User: What is the target, and where does the binder sit?

Reply: The target is a sequence from Eubacteriales elongation factor Tu, possibly a single domain. The binder, a nanobody, is modelled across several strands and adjoining loops, where hydrophobic residues lie among charged ones. All structures and outcomes here come from computation, and none is a laboratory measurement.

User: Here are the sequences, numbered sequentially along each chain rather than by an antibody scheme.

Target: MSCLNKSDSQSQDKSSIYTVYIRDIFVIRNVGCIAAGVVEGADIRVGDDVDIIDAKGNRLQSKVMKIENPVEGSINIAPAGYAVGILLANINVGQLHSGDIITNEKK

Starting nanobody: EVQLVESGGGVVQPGRSLRLSCAASGFTLSDYIMHWVRQAPGKGLEWIGNIGISGSYLYNPSLKSLVTISRDDSTNTLYLQMNSLRAEDTAIYYCARGSSELFGLHIGDFDSWGKGTLVTVSS

Predicted structure:
Amino acid sequence: MSCLNKSDSQSQDKSSIYTVYIRDIFVIRNVGCIAAGVVEGADIRVGDDVDIIDAKGNRLQSKVMKIENPVEGSINIAPAGYAVGILLANINVGQLHSGDIITNEKK
Amino acid sequence: EVQLVESGGGVVQPGRSLRLSCAASGFTLSDYIMHWVRQAPGKGLEWIGNIGISGSYLYNPSLKSLVTISRDDSTNTLYLQMNSLRAEDTAIYYCARGSSELFGLHIGDFDSWGKGTLVTVSS
């Protein structure tokens, strides 16, 4: 049976979509794996469900656990233009690469 | 013993360029997020930017076009290139190491600091 009506990624408001291009990835003892980049588009928030998209288009699902900005420190909301480090749930360091994309845009 | 030693400061004319160095000892620079910070007379600390473990950069957006951070792993030395210097760039410039037990991005959590090098931009 076709599933033409059950999932519609076009229902997502484009003004709520953000992208963070991962520029650096690092492991901090007792913290975990951190993806660093600059927020583009909409605000990214602690608790958001996100996808990480690699160069081949493969998607990993994750959650934003913590956001840190160099000036403001730990923040719950990071607007577009902010430089941030993002702690991602359930991600091992080998699963992320520079140039991968963090987004809330549904497939 | 962890040490960070800045050098290359001095008096420069407005519009000129200057390259600062930060010699690190007691640790490998590429194992940490390294930062440059400055403090103008009578002002608070201003974060300039960093270089990540893989060599990527994040910069203070207000300074992005004026500065470049680089690292030479063979000499364990961090650099700050500053262009088109203005009087308001007069400051003590510090290099600093991000915490290995925290994110390492927030200025209040840096775990090692150099003593700084003074840059005076004067005509």

What does S100Q+F103M+H106L do in the binder's CDR3?

Reply: S100 shares a backbone hydrogen bond with target R29, F103 covers target V31, I34, K66, E68, G85 and L87, and H106 hydrogen-bonds to target E68, P70 and G73. The variant is predicted to impair binding. No reliable pose emerges, perhaps because three attachment points change together.

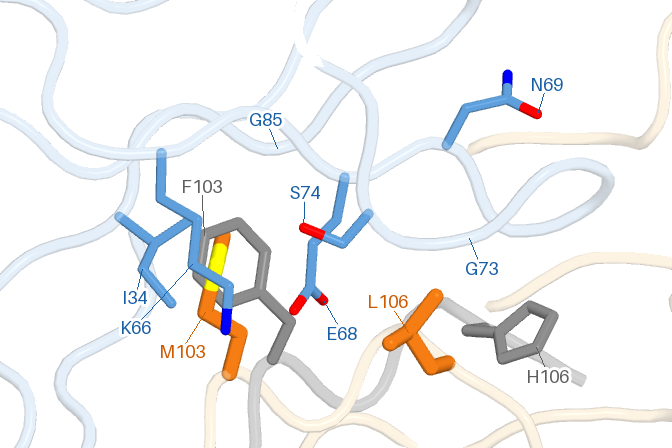
F103M and H106L near target I34, E68 and G73, with old side chains gray, new ones orange and target residues blue. Each close-up shows one of several predicted models, with close polar atoms joined by dashes; a bond that most other predictions lack is treated as absent in the text.

User: And I53K+E101G+F103I?

Reply: I53's backbone bonds to target D24, E101 forms a salt bridge with target R29, and F103 covers the patch around target I34. This combination is predicted to impair binding. Its placement is uncertain, though glycine cannot keep the salt bridge.

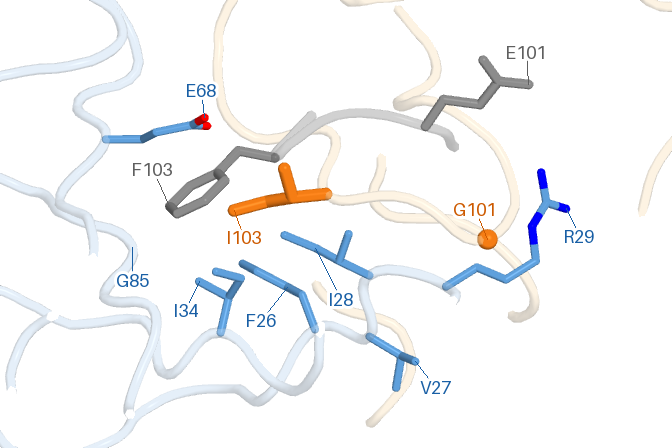
F103I and E101G near target I28, R29 and I34.

User: What about G55A+E101D?

Reply: G55 in CDR2 has no stable contact, while E101 pairs with target R29. The pair is predicted to impair binding, leaving no trustworthy pose. Aspartate keeps the charge but may lack reach, or alanine may strain CDR2.

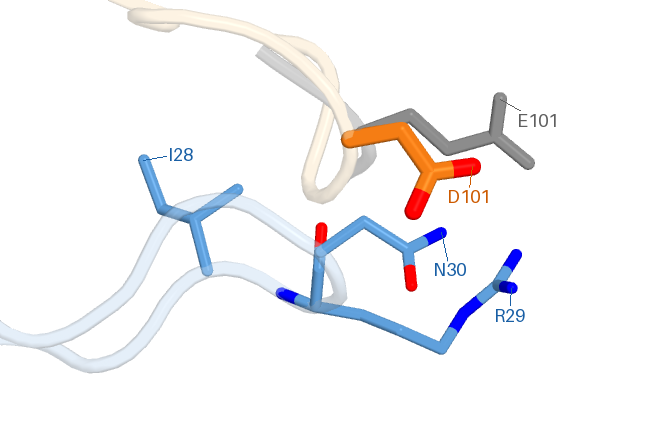
E101D, laid onto the earlier design's pose, near target I28, R29 and N30.

User: How does L102M+G104Y+I107W fare?

Reply: L102 grazes target I28 and V31, G104 grazes target E68, and I107 bonds backbone to backbone with target P70. The variant is predicted to impair binding. Its contacts are unresolved, but two added aromatics could crowd CDR3.

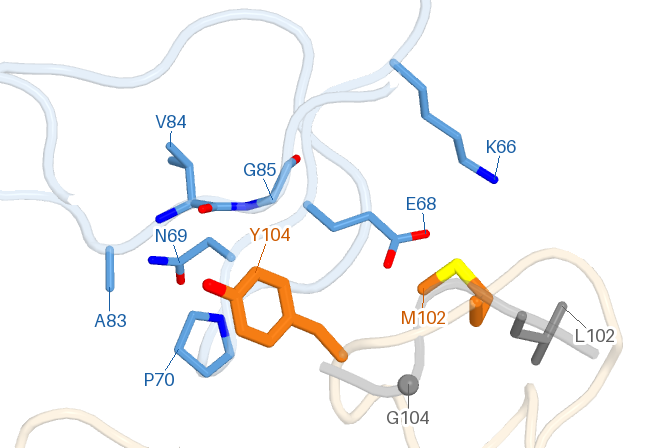
G104Y and L102M near target K66, E68 and P70.

User: What happens with L105P+H106W?

Reply: L105 lightly meets target E68, P70, V84 and G85, while H106 bonds to target E68 and the following loop. Replacing both is predicted to impair binding. No dependable pose results; proline might distort the backbone, or tryptophan might be too bulky.

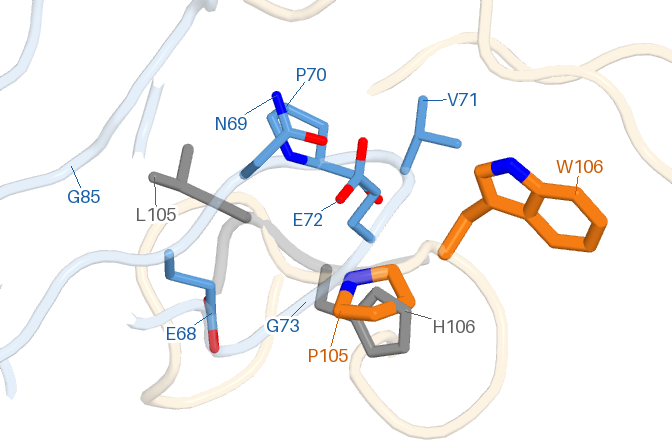
H106W and L105P, laid onto the earlier design's pose, near target E68, P70 and G73.

User: And S56A+L58F in CDR2?

Reply: S56 bonds to the backbone of target R23 and rests against target D24; L58 lies on target G37 and A83. Predicted binding is essentially unchanged, so the start remains the current lead. A56 touches target R23, F58 adds target R23, A36 and V38, and binder S54 and Y57 gain bonds to R23. However, S56's bond disappears and H106 loses target E68, so gains and losses may cancel.

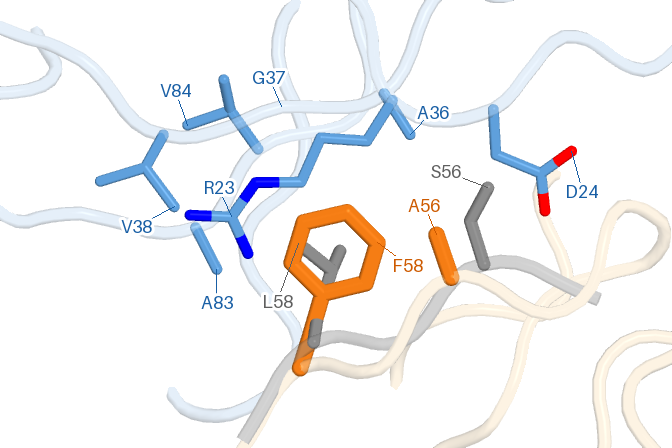
L58F and S56A near target R23, G37 and A83.

User: What does L105R+H106L do?

Reply: L105 has only glancing contacts, whereas H106 bonds to target E68, P70 and G73. These changes are predicted to impair binding. The pose is unclear, but leucine lacks histidine's hydrogen-bonding ring, which may matter.

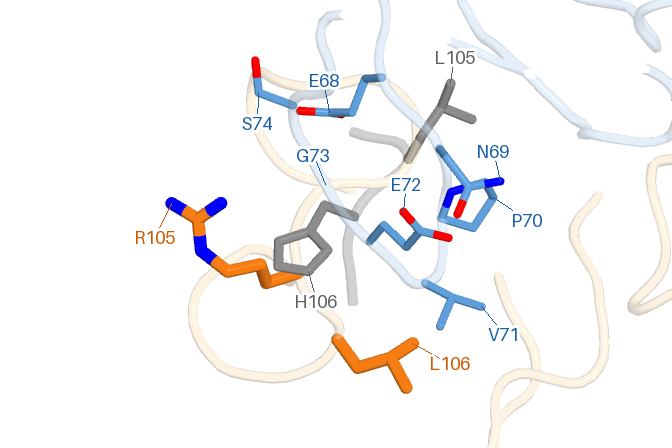
H106L and L105R, laid onto the earlier design's pose, near target E68, P70 and G73.

User: What about E101G+F103I, leaving I53 alone?

Reply: E101 pairs with target R29, and F103 covers the target's I34 patch. This too is predicted to impair binding, with no settled pose. The setback therefore does not require I53K, though either remaining change could be responsible.

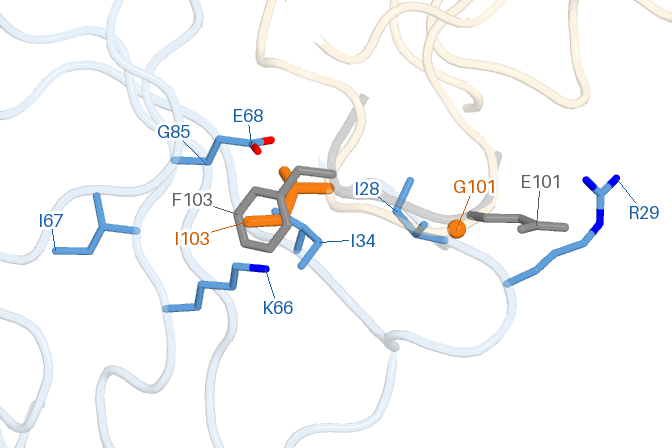
F103I and E101G near target R29, I34 and E68.

User: And I33V+G52N+S54H?

Reply: I33 in CDR1 rests on target F26. In CDR2, G52 skims target D24 and S54 hydrogen-bonds to it. Together the changes are predicted to impair binding. The geometry is uncertain, though histidine may fit poorly where serine's small hydroxyl meets the carboxylate.

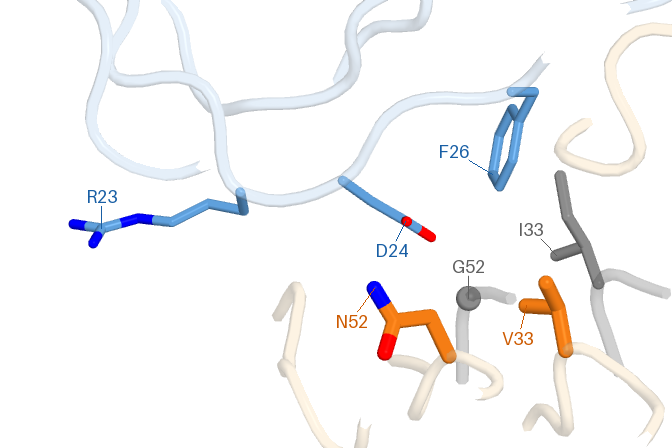
G52N and I33V near target R23, D24 and F26.

User: How about G52F+L102G?

Reply: G52 only skims target D24, and L102 brushes target I28 and V31. This variant is predicted to improve binding greatly and becomes the current lead. F52 lies against target D24, F26 and A36, while G102 just reaches target I28. Binder F103 gains target I28 and loses L87, and H106 loses target E68. The new ring plausibly fills space that glycine leaves empty, although neither change is tested alone.

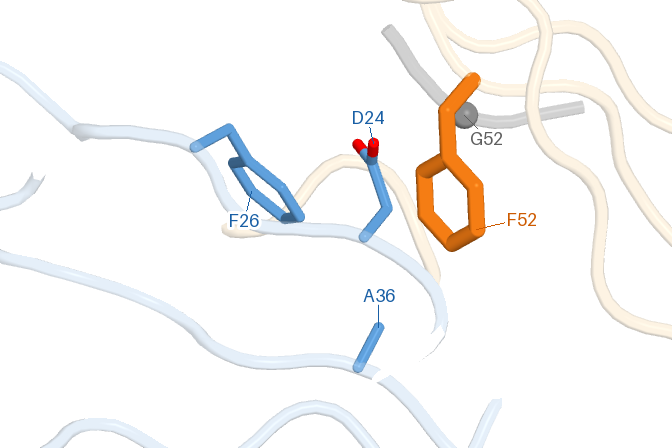
G52F near target D24, F26 and A36.

User: From that lead, what does F52N+S56N do?

Reply: F52 contacts target D24, F26 and A36, and S56 bonds to target R23 and D24. The variant is predicted to impair binding severely. It has no convincing pose; small, polar asparagine probably cannot replace the ring's packing, and S56N may contribute.

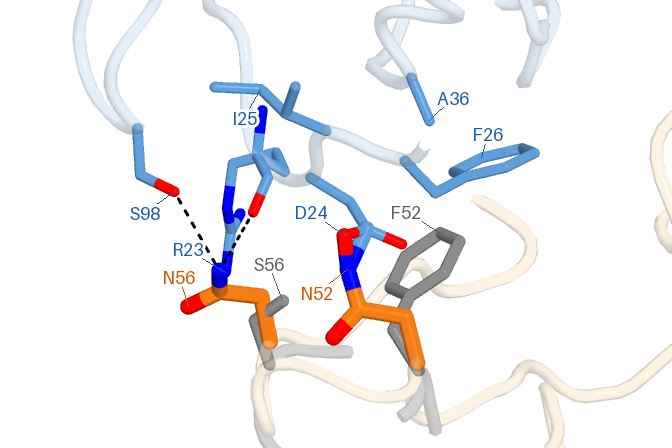
F52N and S56N near target R23, D24 and F26.

User: And I33V+F52W+F103R?

Reply: I33 and F52 both meet target F26, while F103 covers target I28, I34, K66, E68 and G85. These changes are predicted to impair binding greatly, and the new contacts cannot be assigned. Tryptophan may be oversized, or arginine ill-suited to a partly hydrophobic patch.

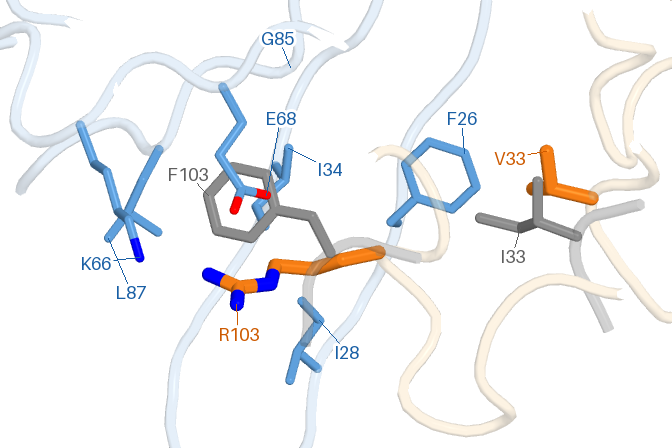
F103R and I33V near target F26, I34 and K66.

User: What about Y57E+F103H?

Reply: Y57's backbone bonds to target R23, and F103 occupies the target's I34 patch. The pair is predicted to impair binding sharply. E57 keeps the bond, but H103 merely grazes target E68. Binder I33 loses target F26, although H106 gains packing against target E68 and V71. Lost hydrophobic coverage at 103 is a likely contributor.

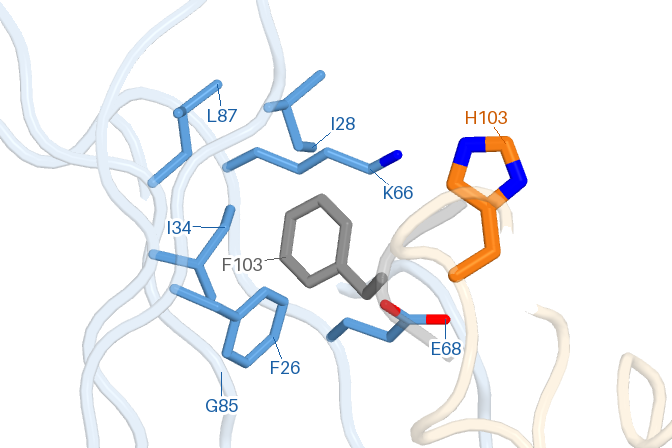
F103H near target I28, I34 and E68.

User: How does Y57A+L58W+F103G fare?

Reply: Y57 bonds to target R23, L58 lies on target G37 and A83, and F103 covers the target's I34 patch. Changing all three is predicted to impair binding greatly. No reliable placement emerges; glycine presumably leaves the patch bare, and tryptophan may crowd its neighbours.

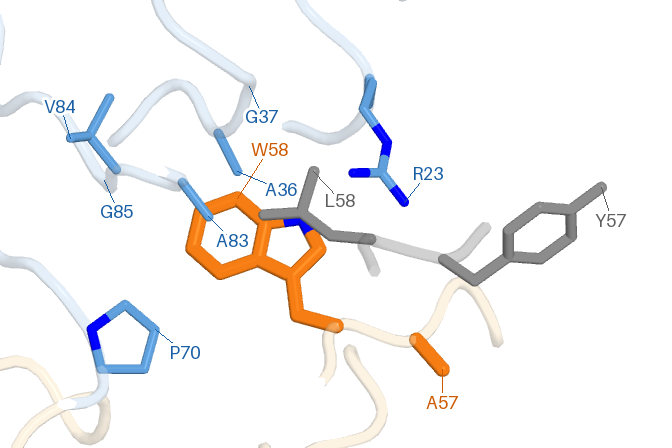
L58W and Y57A near target R23, G37 and A83.

User: And S100R+F103L?

Reply: In the current lead, S100 has no lasting contact, and F103 touches target I28, I34, K66, E68 and G85. The variant is predicted to improve binding, so both changes carry forward. R100 only brushes target I28. L103 nestles against target I34, K66, E68, I86 and L87, and the binder's backbone from 103 to 106 gains hydrogen bonds to target E68. Leucine may preserve hydrophobic packing while letting CDR3 settle, though R100 could also contribute.

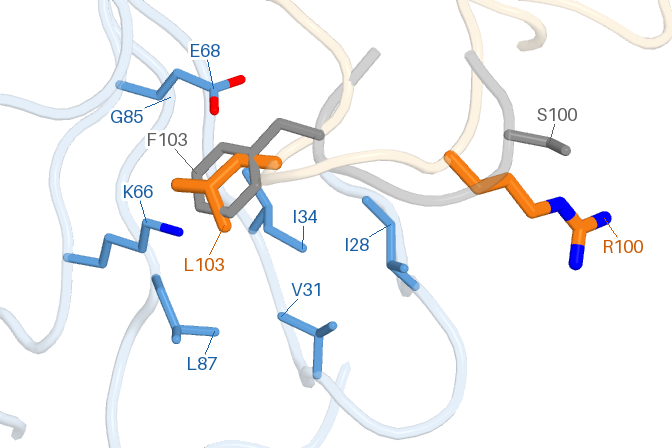
F103L and S100R near target I28, I34, E68 and L87.

User: What does S54R+Y57Q do?

Reply: S54 hydrogen-bonds to target D24, and Y57's backbone to target R23. This pair is predicted to impair binding severely. R54 forms a salt bridge with target D24 and Q57 keeps the backbone bond. L103 gains target I28 but loses K66, L87 and its bond to E68. Arginine's length might displace the binder, but the contacts do not clearly explain so large a drop.

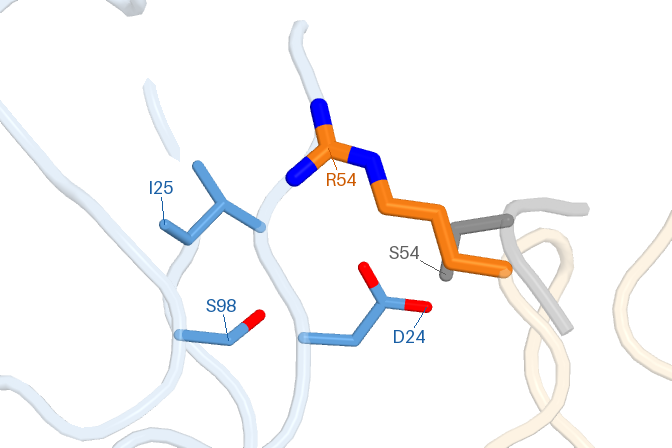
S54R near target D24, I25 and S98.

User: And I33K+Y57T+G102A?

Reply: I33 rests on target F26, Y57's backbone bonds to target R23, and G102 skims target I28, V31, K66 and E68. The combination is predicted to improve binding and becomes the current lead. K33 and T57 keep their predecessors' contacts, A102 brushes target I28, and H106 gains target V71. L103 loses the same contacts as in the preceding variant, so those losses need not be harmful. The contacts leave this improvement largely unexplained.

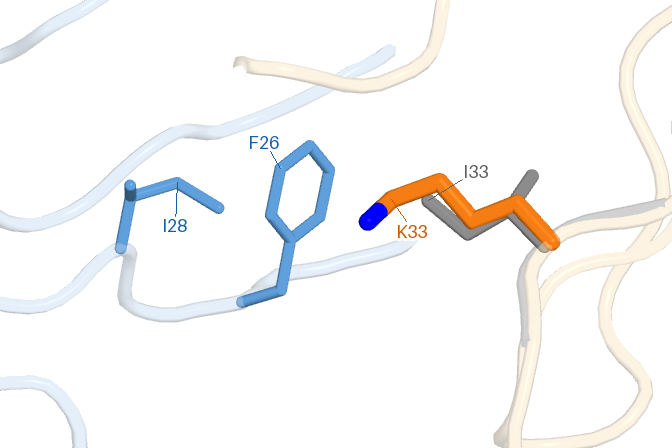
I33K near target F26 and I28.

User: Which design is best overall?

Reply: The current lead, which carries I33K+G52F+Y57T+S100R+L102A+F103L. Relative to the start, this set is predicted to improve binding greatly, with a confidently modelled interface.

Final nanobody: EVQLVESGGGVVQPGRSLRLSCAASGFTLSDYKMHWVRQAPGKGLEWIGNIFISGSTLYNPSLKSLVTISRDDSTNTLYLQMNSLRAEDTAIYYCARGSREALGLHIGDFDSWGKGTLVTVSS

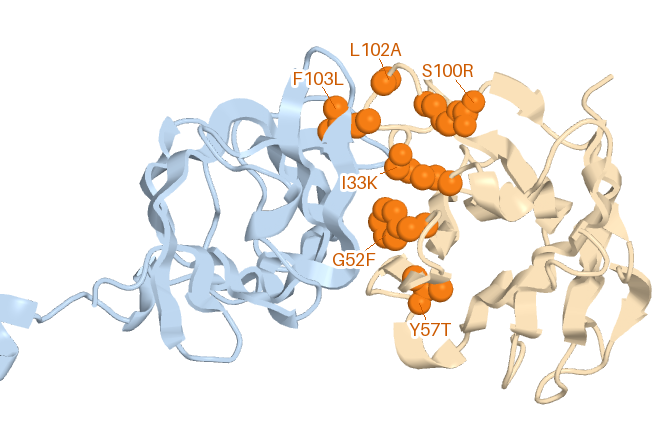
The final complex, with the target pale blue, the binder pale orange and side chains that differ from the start as orange spheres.

User: What does this target want from a binder?

Reply: The predictions favor phenylalanine at binder position 52 against target F26 and A36, with small hydrogen-bonding serines at 54 and 56 beside target D24 and R23. Position 33 can meet target F26 with isoleucine or lysine, and 58 can cover target G37 and A83 with leucine or phenylalanine. Framework W47 adds packing against target P70 and A83, as P61 does against target V38.

In CDR3, they favor a small residue at 102, leucine or phenylalanine at 103 against target I34, and histidine at 106 along the target's E68 to G73 stretch. Binder positions 57 and 107 hold target R23 and P70 through backbone bonds.

They disfavor variants that put polar residues or glycine at 103, enlarge S54, or replace F52, E101 or H106. Hydrophobicity at 103 is no guarantee, since the methionine and isoleucine variants also fall behind, and neither is a new salt bridge to target D24. Because every variant combines changes, these single-position preferences remain inferences.